Substitutions in a minibinder against a bacterial BLUF domain protein

The target was a BLUF domain-containing protein from bacteria.

Target sequence: MHHIIYLSLAVKPFTSEQLEKLLAVARRRNTELAITGILFYGNERFLQVLEGEEEAVRAVYASIKRDPRHQNIITYANKPITQRAFTLP

Starting binder sequence: DEVFDFEDIFDQLLDLLKKAIIILKSDKGNKEKKERYKKKIMKALDKIAKKVKKAKKKNKSQKKEADEIMELIDFFKAILNKGIKILQDN

This is the structural model for those sequences.
Amino acid sequence: MHHIIYLSLAVKPFTSEQLEKLLAVARRRNTELAITGILFYGNERFLQVLEGEEEAVRAVYASIKRDPRHQNIITYANKPITQRAFTLP
Amino acid sequence: DEVFDFEDIFDQLLDLLKKAIIILKSDKGNKEKKERYKKKIMKALDKIAKKVKKAKKKNKSQKKEADEIMELIDFFKAILNKGIKILQDN
């Protein structure tokens, strides 16, 4: 079990519609990969927790880091964990 | 100059985030109770911010880590003050 926690700055503010579309894509991907976590958006910033198998979580984070819609990514955690903190979809 | 333990500070912030999630998602508490909990978390964040600022001043080699932690603290304060939407992953 592995987690990654990061904060980033949106290049442009996200509308509610854009956030709903982002969530739909993220939920589908995370369900397929057995990833759990939480995503916050506010003050043009994202804070996200990703929990799951190391290879899956690292691959998703690599894709997130390549996403041009945000920048100035700060990684606070990228390490093994013993148990999930977020078990609800 | 001893290295300041930002890992311990981050663990404290993560604990506060978990508490904030519970409060923001709860339908049980009344408005006054939620405001009291938000104020308690805000005070804890301010105390941690003071420690981080002091460590930054004393330990110039840790400036980047201190600034990154301050970014996280400021984000937490924003989500508590403005009712920032919690977007939940599956």

Nothing was tested at the bench, so every structure and every effect on binding here is a model's prediction.

Taken together, F75L and D89N appeared to disfavor predicted binding relative to the starting sequence, the initial parent. In the binder's third helix, Phe75 had reached target Leu7, Phe40, Gly42, Arg45 and Leu47, whereas the smaller leucine held only Leu7 and Leu47. On the binder's C-terminal strand, Asn89 lost the hydrogen bonds that aspartate had made to target Asn30 and Gln48. Either loss could have been responsible.

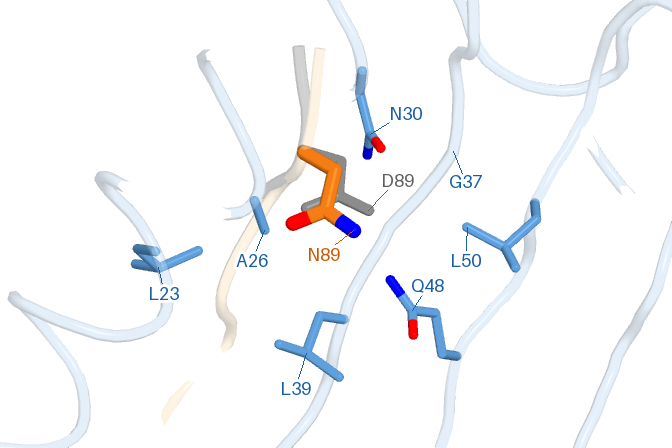
D89N near target Asn30, Gly37 and Gln48, with the old side chain in gray, the new one in orange and target residues in blue. The close-ups each come from a single predicted structure, whose polar contacts are dashed; the discussion ignores those that don't recur across predictions.

The variant with F10W and L72F underperformed the parent sequence in the predictions. Phe10, in the binder's first helix, had lain against target Ile5, Tyr76 and Ala77, but tryptophan kept only Tyr76. In the third helix, Phe72 still met target Leu47 and Tyr76 but lost the backbone hydrogen bond to Tyr76. The larger rings may have fitted this patch poorly.

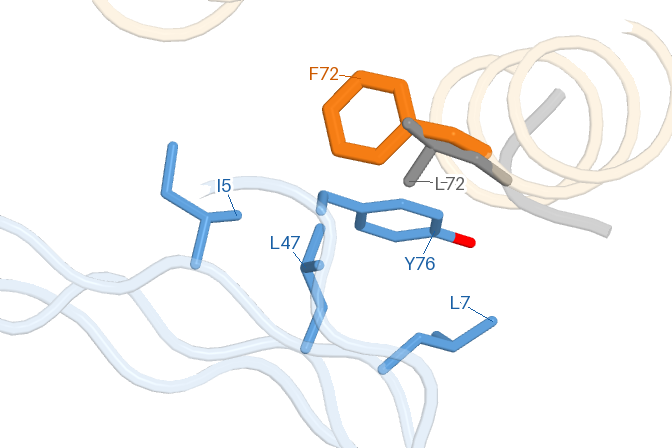
L72F with target Ile5, Leu7, Leu47 and Tyr76.

With A78F and L87H, modelled binding was enhanced. Ala78 in the third helix had only grazed target Asn43, and phenylalanine extended onto both Gly42 and Asn43. On the strand, His87 gave up leucine's contact with target Leu19 but kept Leu23 and the backbone pairing with Leu39. The added ring surface at 78 plausibly helped, though neither substitution was tried alone. This variant became the parent sequence.

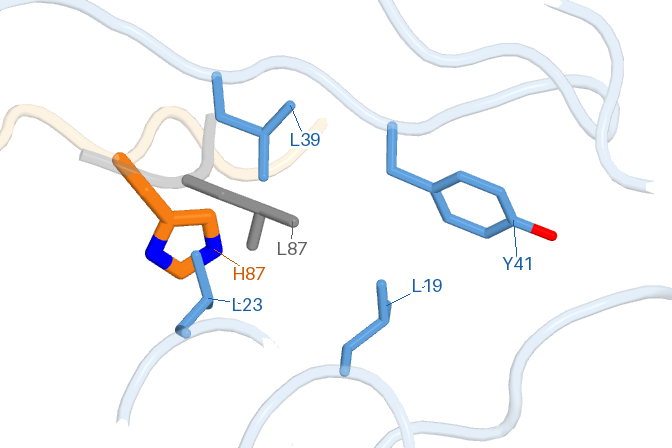
L87H with target Leu19, Leu23, Leu39 and Tyr41.

The computed call for E68W and E71W, both in the third helix, was that binding went sharply down. Trp68 added packing against target Tyr76, but Trp71 could not replace glutamate's salt bridge to target Arg45, and binder Leu72 lost its backbone hydrogen bond to Tyr76. Extra aromatic surface seemed a poor trade for those polar interactions.

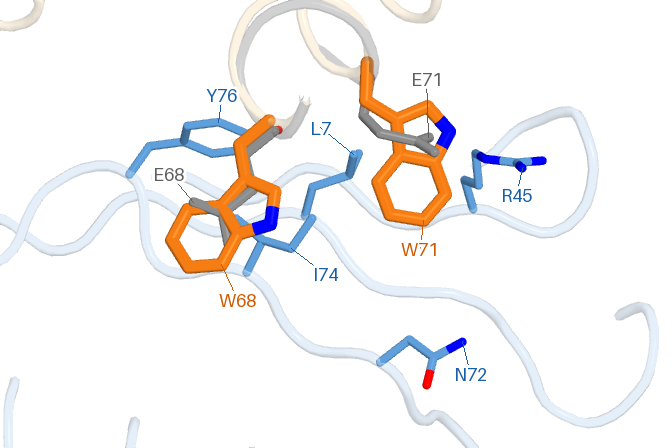
E68W and E71W with target Arg45, Ile74 and Tyr76.

As a pair, L72Y and K85F appeared to weaken predicted binding. Tyr72 preserved leucine's contacts, and Phe85 on the strand found target Phe40, so the substituted positions did not explain the decline. Nearby, binder Phe10 lost target Ala77 and binder Phe76 lost target Leu47, perhaps because the tyrosine crowded its neighbors.

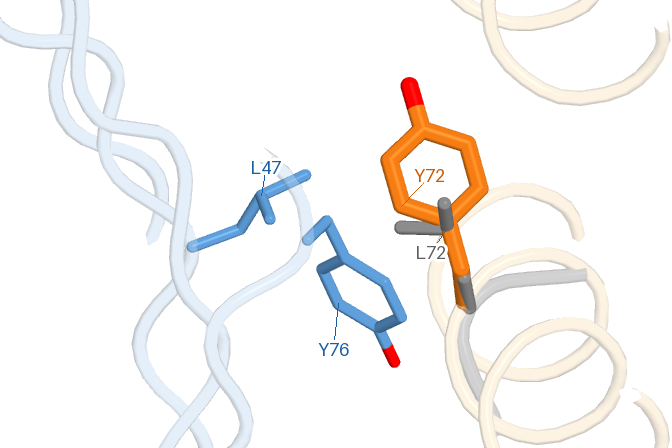
L72Y with target Leu47 and Tyr76.

The variant carrying F78M and I86Y roughly matched the parent sequence in modelled binding and was not adopted. Methionine covered target Gly42 and Asn43 as phenylalanine had, suggesting that reach mattered more there than aromaticity. On the strand, Tyr86 kept target Phe40 but lost isoleucine's contact with Ile38.

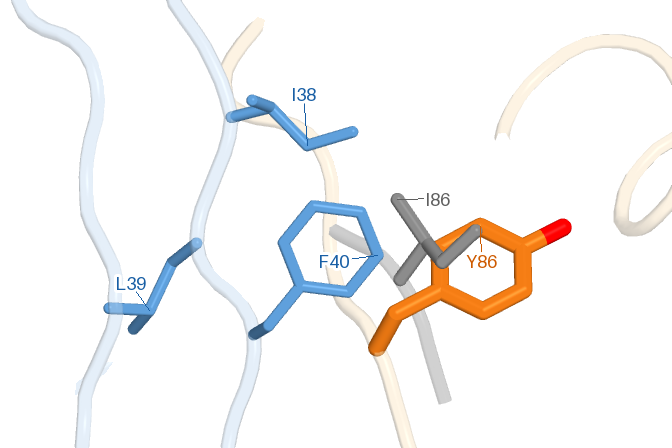
I86Y with target Ile38, Leu39 and Phe40.

With F10D and F75Y, predicted binding was diminished. Asp10 hardly reached target Tyr76 and left Ile5 and Ala77 behind, putting a charge where a nonpolar ring had been. Tyr75 gained hydrogen bonds to the backbone of target Gly42 and Arg45 but lost Phe40. The new bonds did not rescue the pair, although tyrosine's own effect remained unknown.

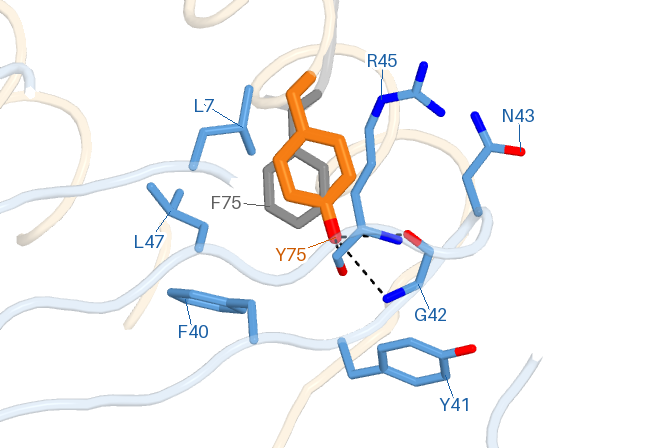
F75Y with target Leu7, Phe40, Gly42, Arg45 and Leu47.

For E7S and K85L, the computed call was essentially flat, and the parent sequence stayed. Serine in the first helix dropped Glu7's salt bridge to target Lys79, while Leu85 picked up nonpolar contact with target Leu19 and Leu23. Either both changes mattered little or they offset each other.

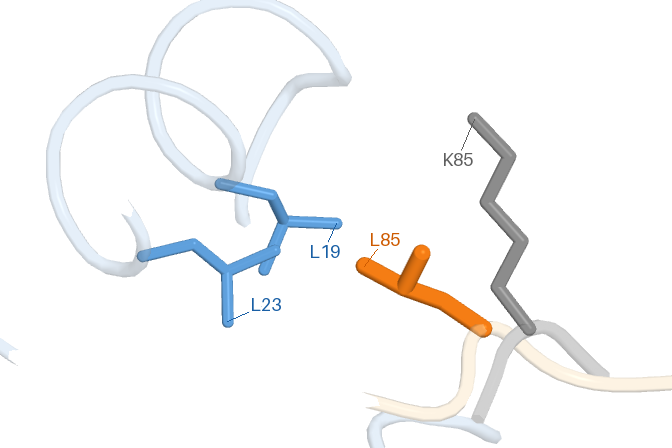
K85L with target Leu19 and Leu23.

Combined, K25F and F75I appeared to disfavor binding strongly in the model. Phe25 in the first helix gained target Phe40, but Ile75 retained only Leu7 and Arg45, letting go of Phe40, Gly42 and Leu47. A short, beta-branched side chain probably could not span the surface that the ring had covered.

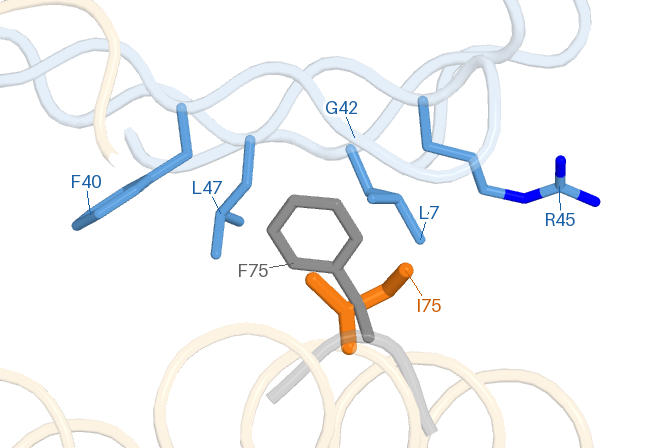
F75I with target Leu7, Phe40, Gly42, Arg45 and Leu47.

The variant with L17I and I86A fell short of the parent sequence in predicted binding. In the first helix, Ile17 kept target Phe40 but lost target Phe86. Binder Ala86 no longer rested on target Ile38 and Phe40 and instead paired through its backbone with Tyr41, suggesting that the strand had shifted.

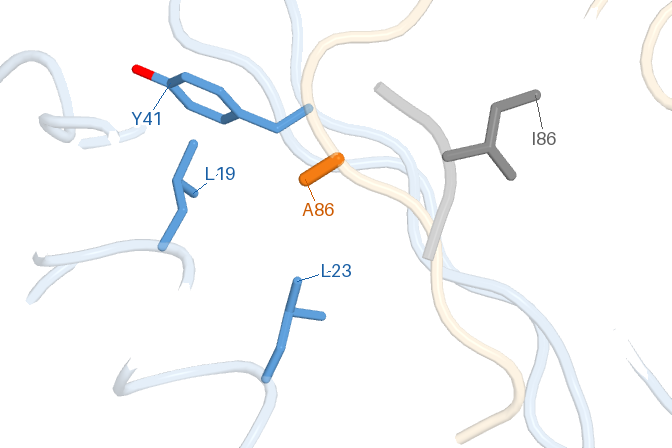
I86A near target Leu19, Leu23 and Tyr41, with the old binder laid onto the new pose.

With L72I and F75H, modelled binding was greatly diminished, and the binder could not be placed reliably, so there were no new contacts to interpret. Both original residues had pressed against target Leu47. Moving a branch closer to the helix backbone while making the neighboring ring polar may have undermined that shared hydrophobic patch.

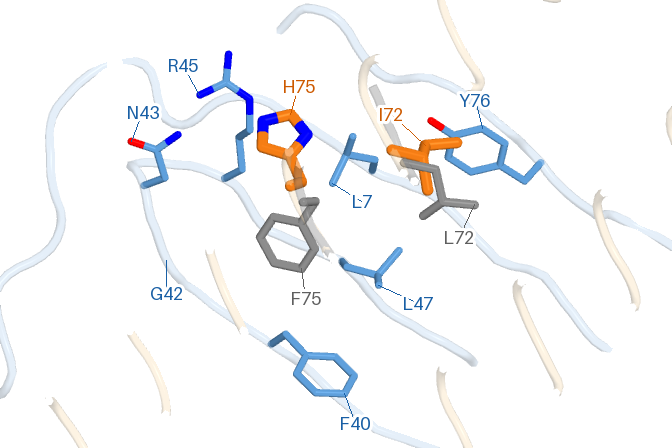
L72I and F75H near target Leu7, Phe40, Leu47 and Tyr76, with the variant laid onto the earlier design's pose.

The prediction for F10N and E71R was that binding went down. Asn10 made a hydrogen bond to the backbone of target Tyr76 but gave up the ring's packing on Ile5, Tyr76 and Ala77. Arg71 lost the salt bridge to target Arg45, a residue of like charge, and only brushed the surrounding surface. Both were plausible costs.

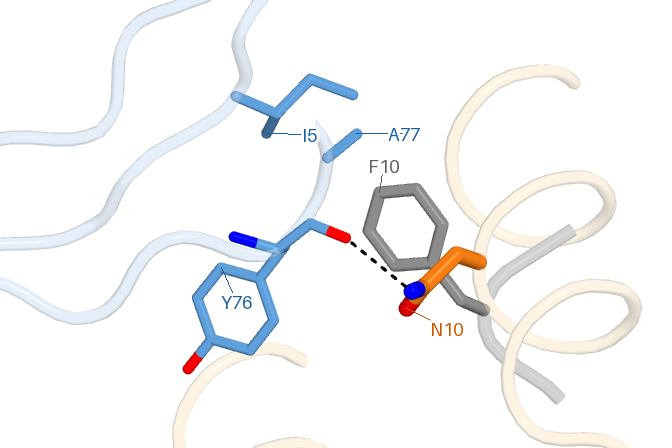
F10N with target Ile5, Tyr76 and Ala77.

Taken together, A20I and K85H appeared to favor predicted binding. Position 20 in the first helix made no steady target contact before or after, and His85 only skimmed target Leu39, Phe40 and Tyr41, much as lysine had skimmed Tyr41. The contacts did not explain the gain. Both substitutions were carried into the parent sequence.

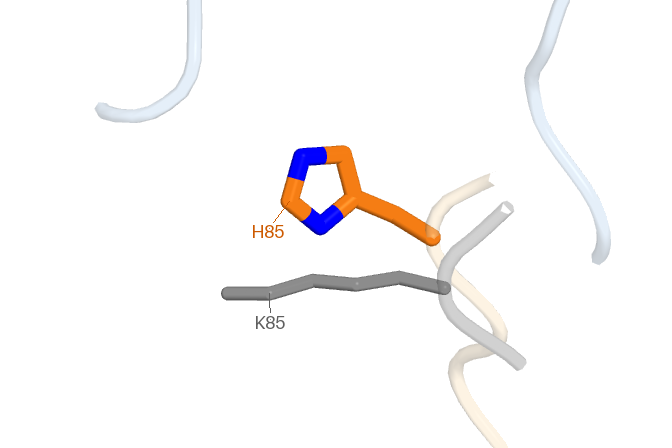
K85H, with no target residue close enough to be drawn.

The variant with D1S and I84V outperformed the parent sequence in the predictions and replaced it. The binder's N-terminal residue stayed clear of the target, and Val84, in the loop before the strand, touched target Phe40, Tyr41 and Gly42 as lightly as isoleucine had. Next door, however, binder His85 now packed against target Leu19 and Tyr41 and paired with the Tyr41 backbone, while binder Phe75 lost Gly42. The smaller valine may have let the strand settle, though its effect was not isolated.

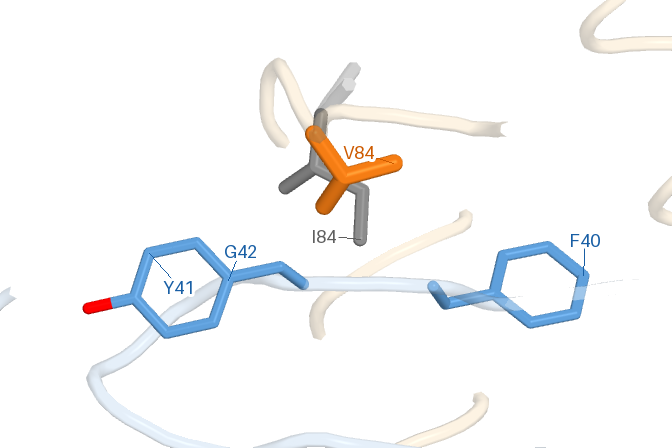
I84V with target Phe40, Tyr41 and Gly42.

With I69V and G83R, modelled binding was about preserved, and the parent sequence was retained. Shortening Ile69 in the third helix loosened its contact with target Tyr76, and loop position 83 had no lasting target contact as either residue. The packing at 69 therefore looked peripheral.

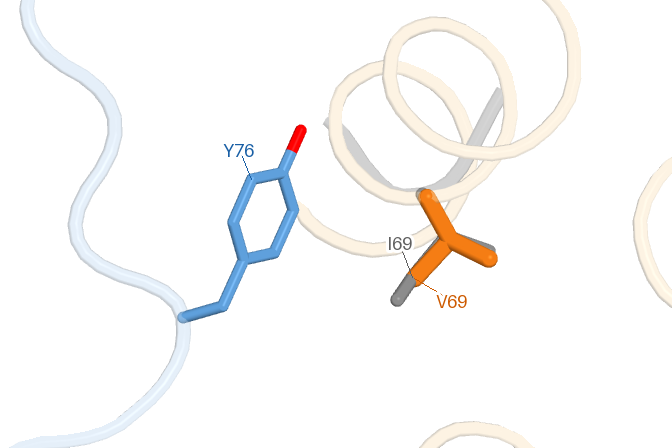
I69V with target Tyr76.

The computed call for L17I and I86A, now on the updated parent sequence, was that binding went far down. Leu17 had bridged target Phe40, Leu47 and Phe86, but isoleucine kept only Phe40. Binder Ala86 lost target Ile38, and the binder's His85 and Gln88 also shed contacts. Thinner packing around target Phe40 may have loosened both helix and strand.

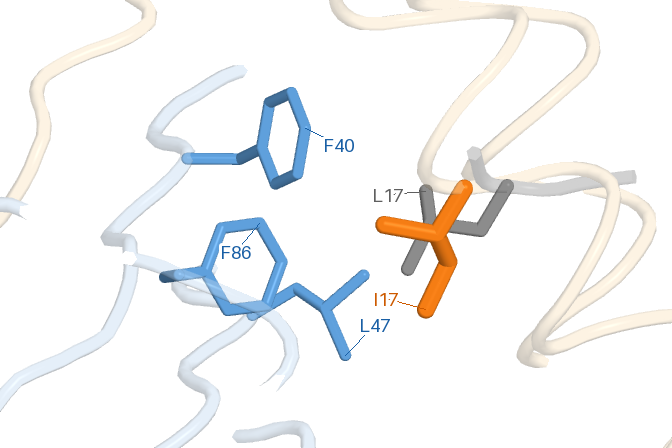
L17I with target Phe40, Leu47 and Phe86.

In combination, L17I and D89N appeared to disfavor predicted binding. Ile17 again lost target Leu47 and Phe86. Asn89 kept the backbone pairing with target Gly37 and gained a hydrogen bond to Gln48, but lost Asn30 and Thr36. The recurring losses at 17 suggested that leucine's shape mattered, though L17I never appeared alone.

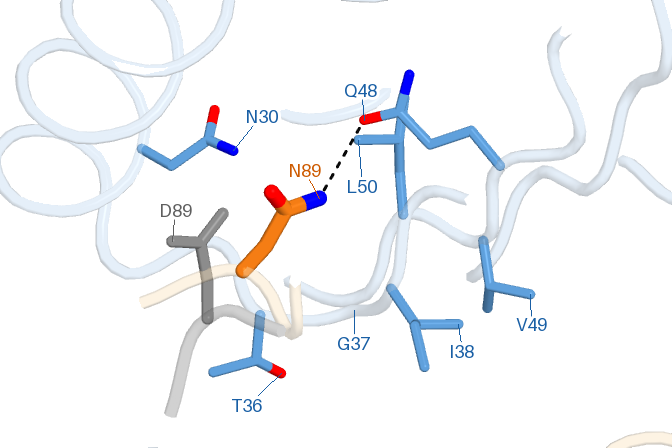
D89N with target Asn30, Thr36, Gly37 and Gln48.

The variant with D89T and N90Y came out about level with the parent sequence in modelled binding and was not kept. Thr89 maintained hydrogen bonding to target Asn30 and Gly37, so a negative charge did not seem essential. The terminal Tyr90 added packing on target Thr36 and Gly37 and a hydrogen bond to the Leu88 backbone. Binder His85 meanwhile lost target Leu19 and its backbone pairing with Tyr41, possibly cancelling those gains.

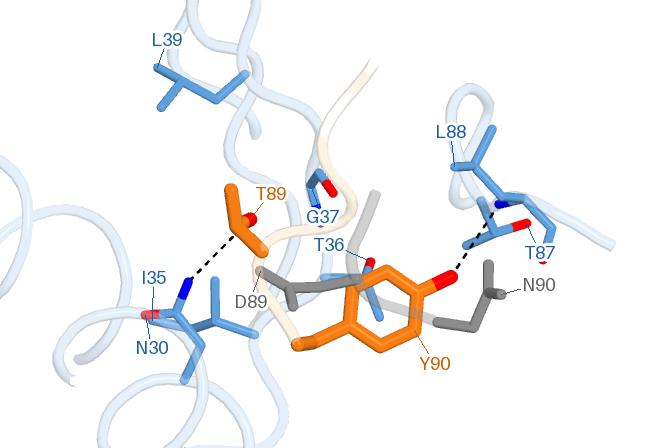
D89T and N90Y with target Asn30, Thr36, Gly37 and Leu88.

With L72I and N90H, predicted binding was severely diminished. Ile72 lost target Leu47 and the backbone hydrogen bond to Tyr76, and binder Phe10 and Leu14 both came away from target Ile5. His90 made no steady contact, but asparagine had contributed little there, so position 72 was the likelier cause.

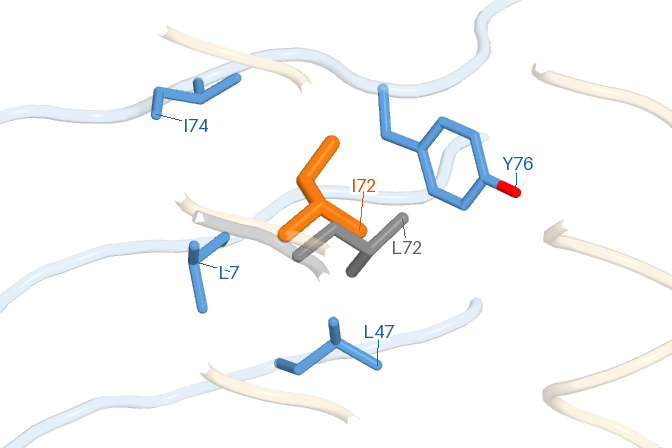
L72I with target Leu7, Leu47, Ile74 and Tyr76.

The best design overall carried D1S, A20I, A78F, I84V, K85H and L87H. It was predicted to bind far better than the starting sequence, with a confidently modelled interface.

Final binder sequence: SEVFDFEDIFDQLLDLLKKIIIILKSDKGNKEKKERYKKKIMKALDKIAKKVKKAKKKNKSQKKEADEIMELIDFFKFILNKGVHIHQDN

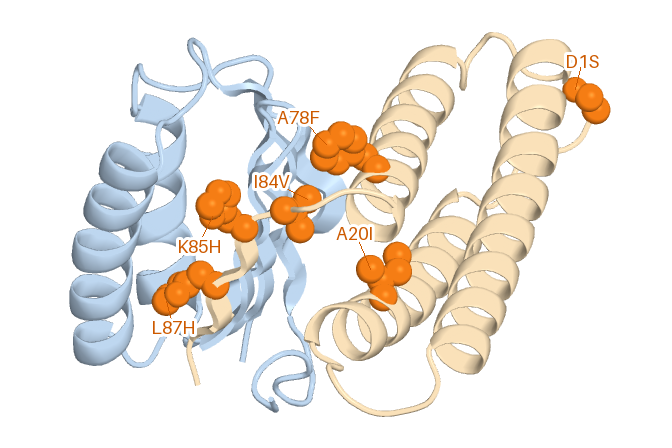
The whole final complex, with the target in pale blue, the binder in pale orange and the side chains that differ from the start as orange spheres.

For this target, the predictions favored well-fitted hydrophobic side chains over its strands. On the binder's first helix, that meant Phe10 against target Ile5, Tyr76 and Ala77, supported by Leu14, with Leu17 and Ile21 around target Phe40 and Phe86. On the third helix, it meant Leu72 against target Leu47 and Tyr76, Phe75 spanning Leu7, Phe40, Arg45 and Leu47, and a long side chain such as phenylalanine or methionine at 78 over Gly42 and Asn43. Glutamates at 68 and 71 were preferred to the replacements tried, although the salt bridge from 71 was absent in the final model.

The predictions also favored a binder strand paired with the backbone of target Gly37, Leu39 and Tyr41. Histidine suited 85 and 87, with His87 ultimately hydrogen bonding to target Arg27. Position 86 did best with a bulky side chain against target Phe40, and 89 with aspartate or threonine reaching target Asn30.

The model disfavored variants with polar residues or tryptophan at 10, isoleucine at 17, isoleucine or aromatics at 72, any tested replacement of Phe75, alanine at 86 or asparagine at 89. Because substitutions always came in pairs, these position-by-position preferences remained inferences.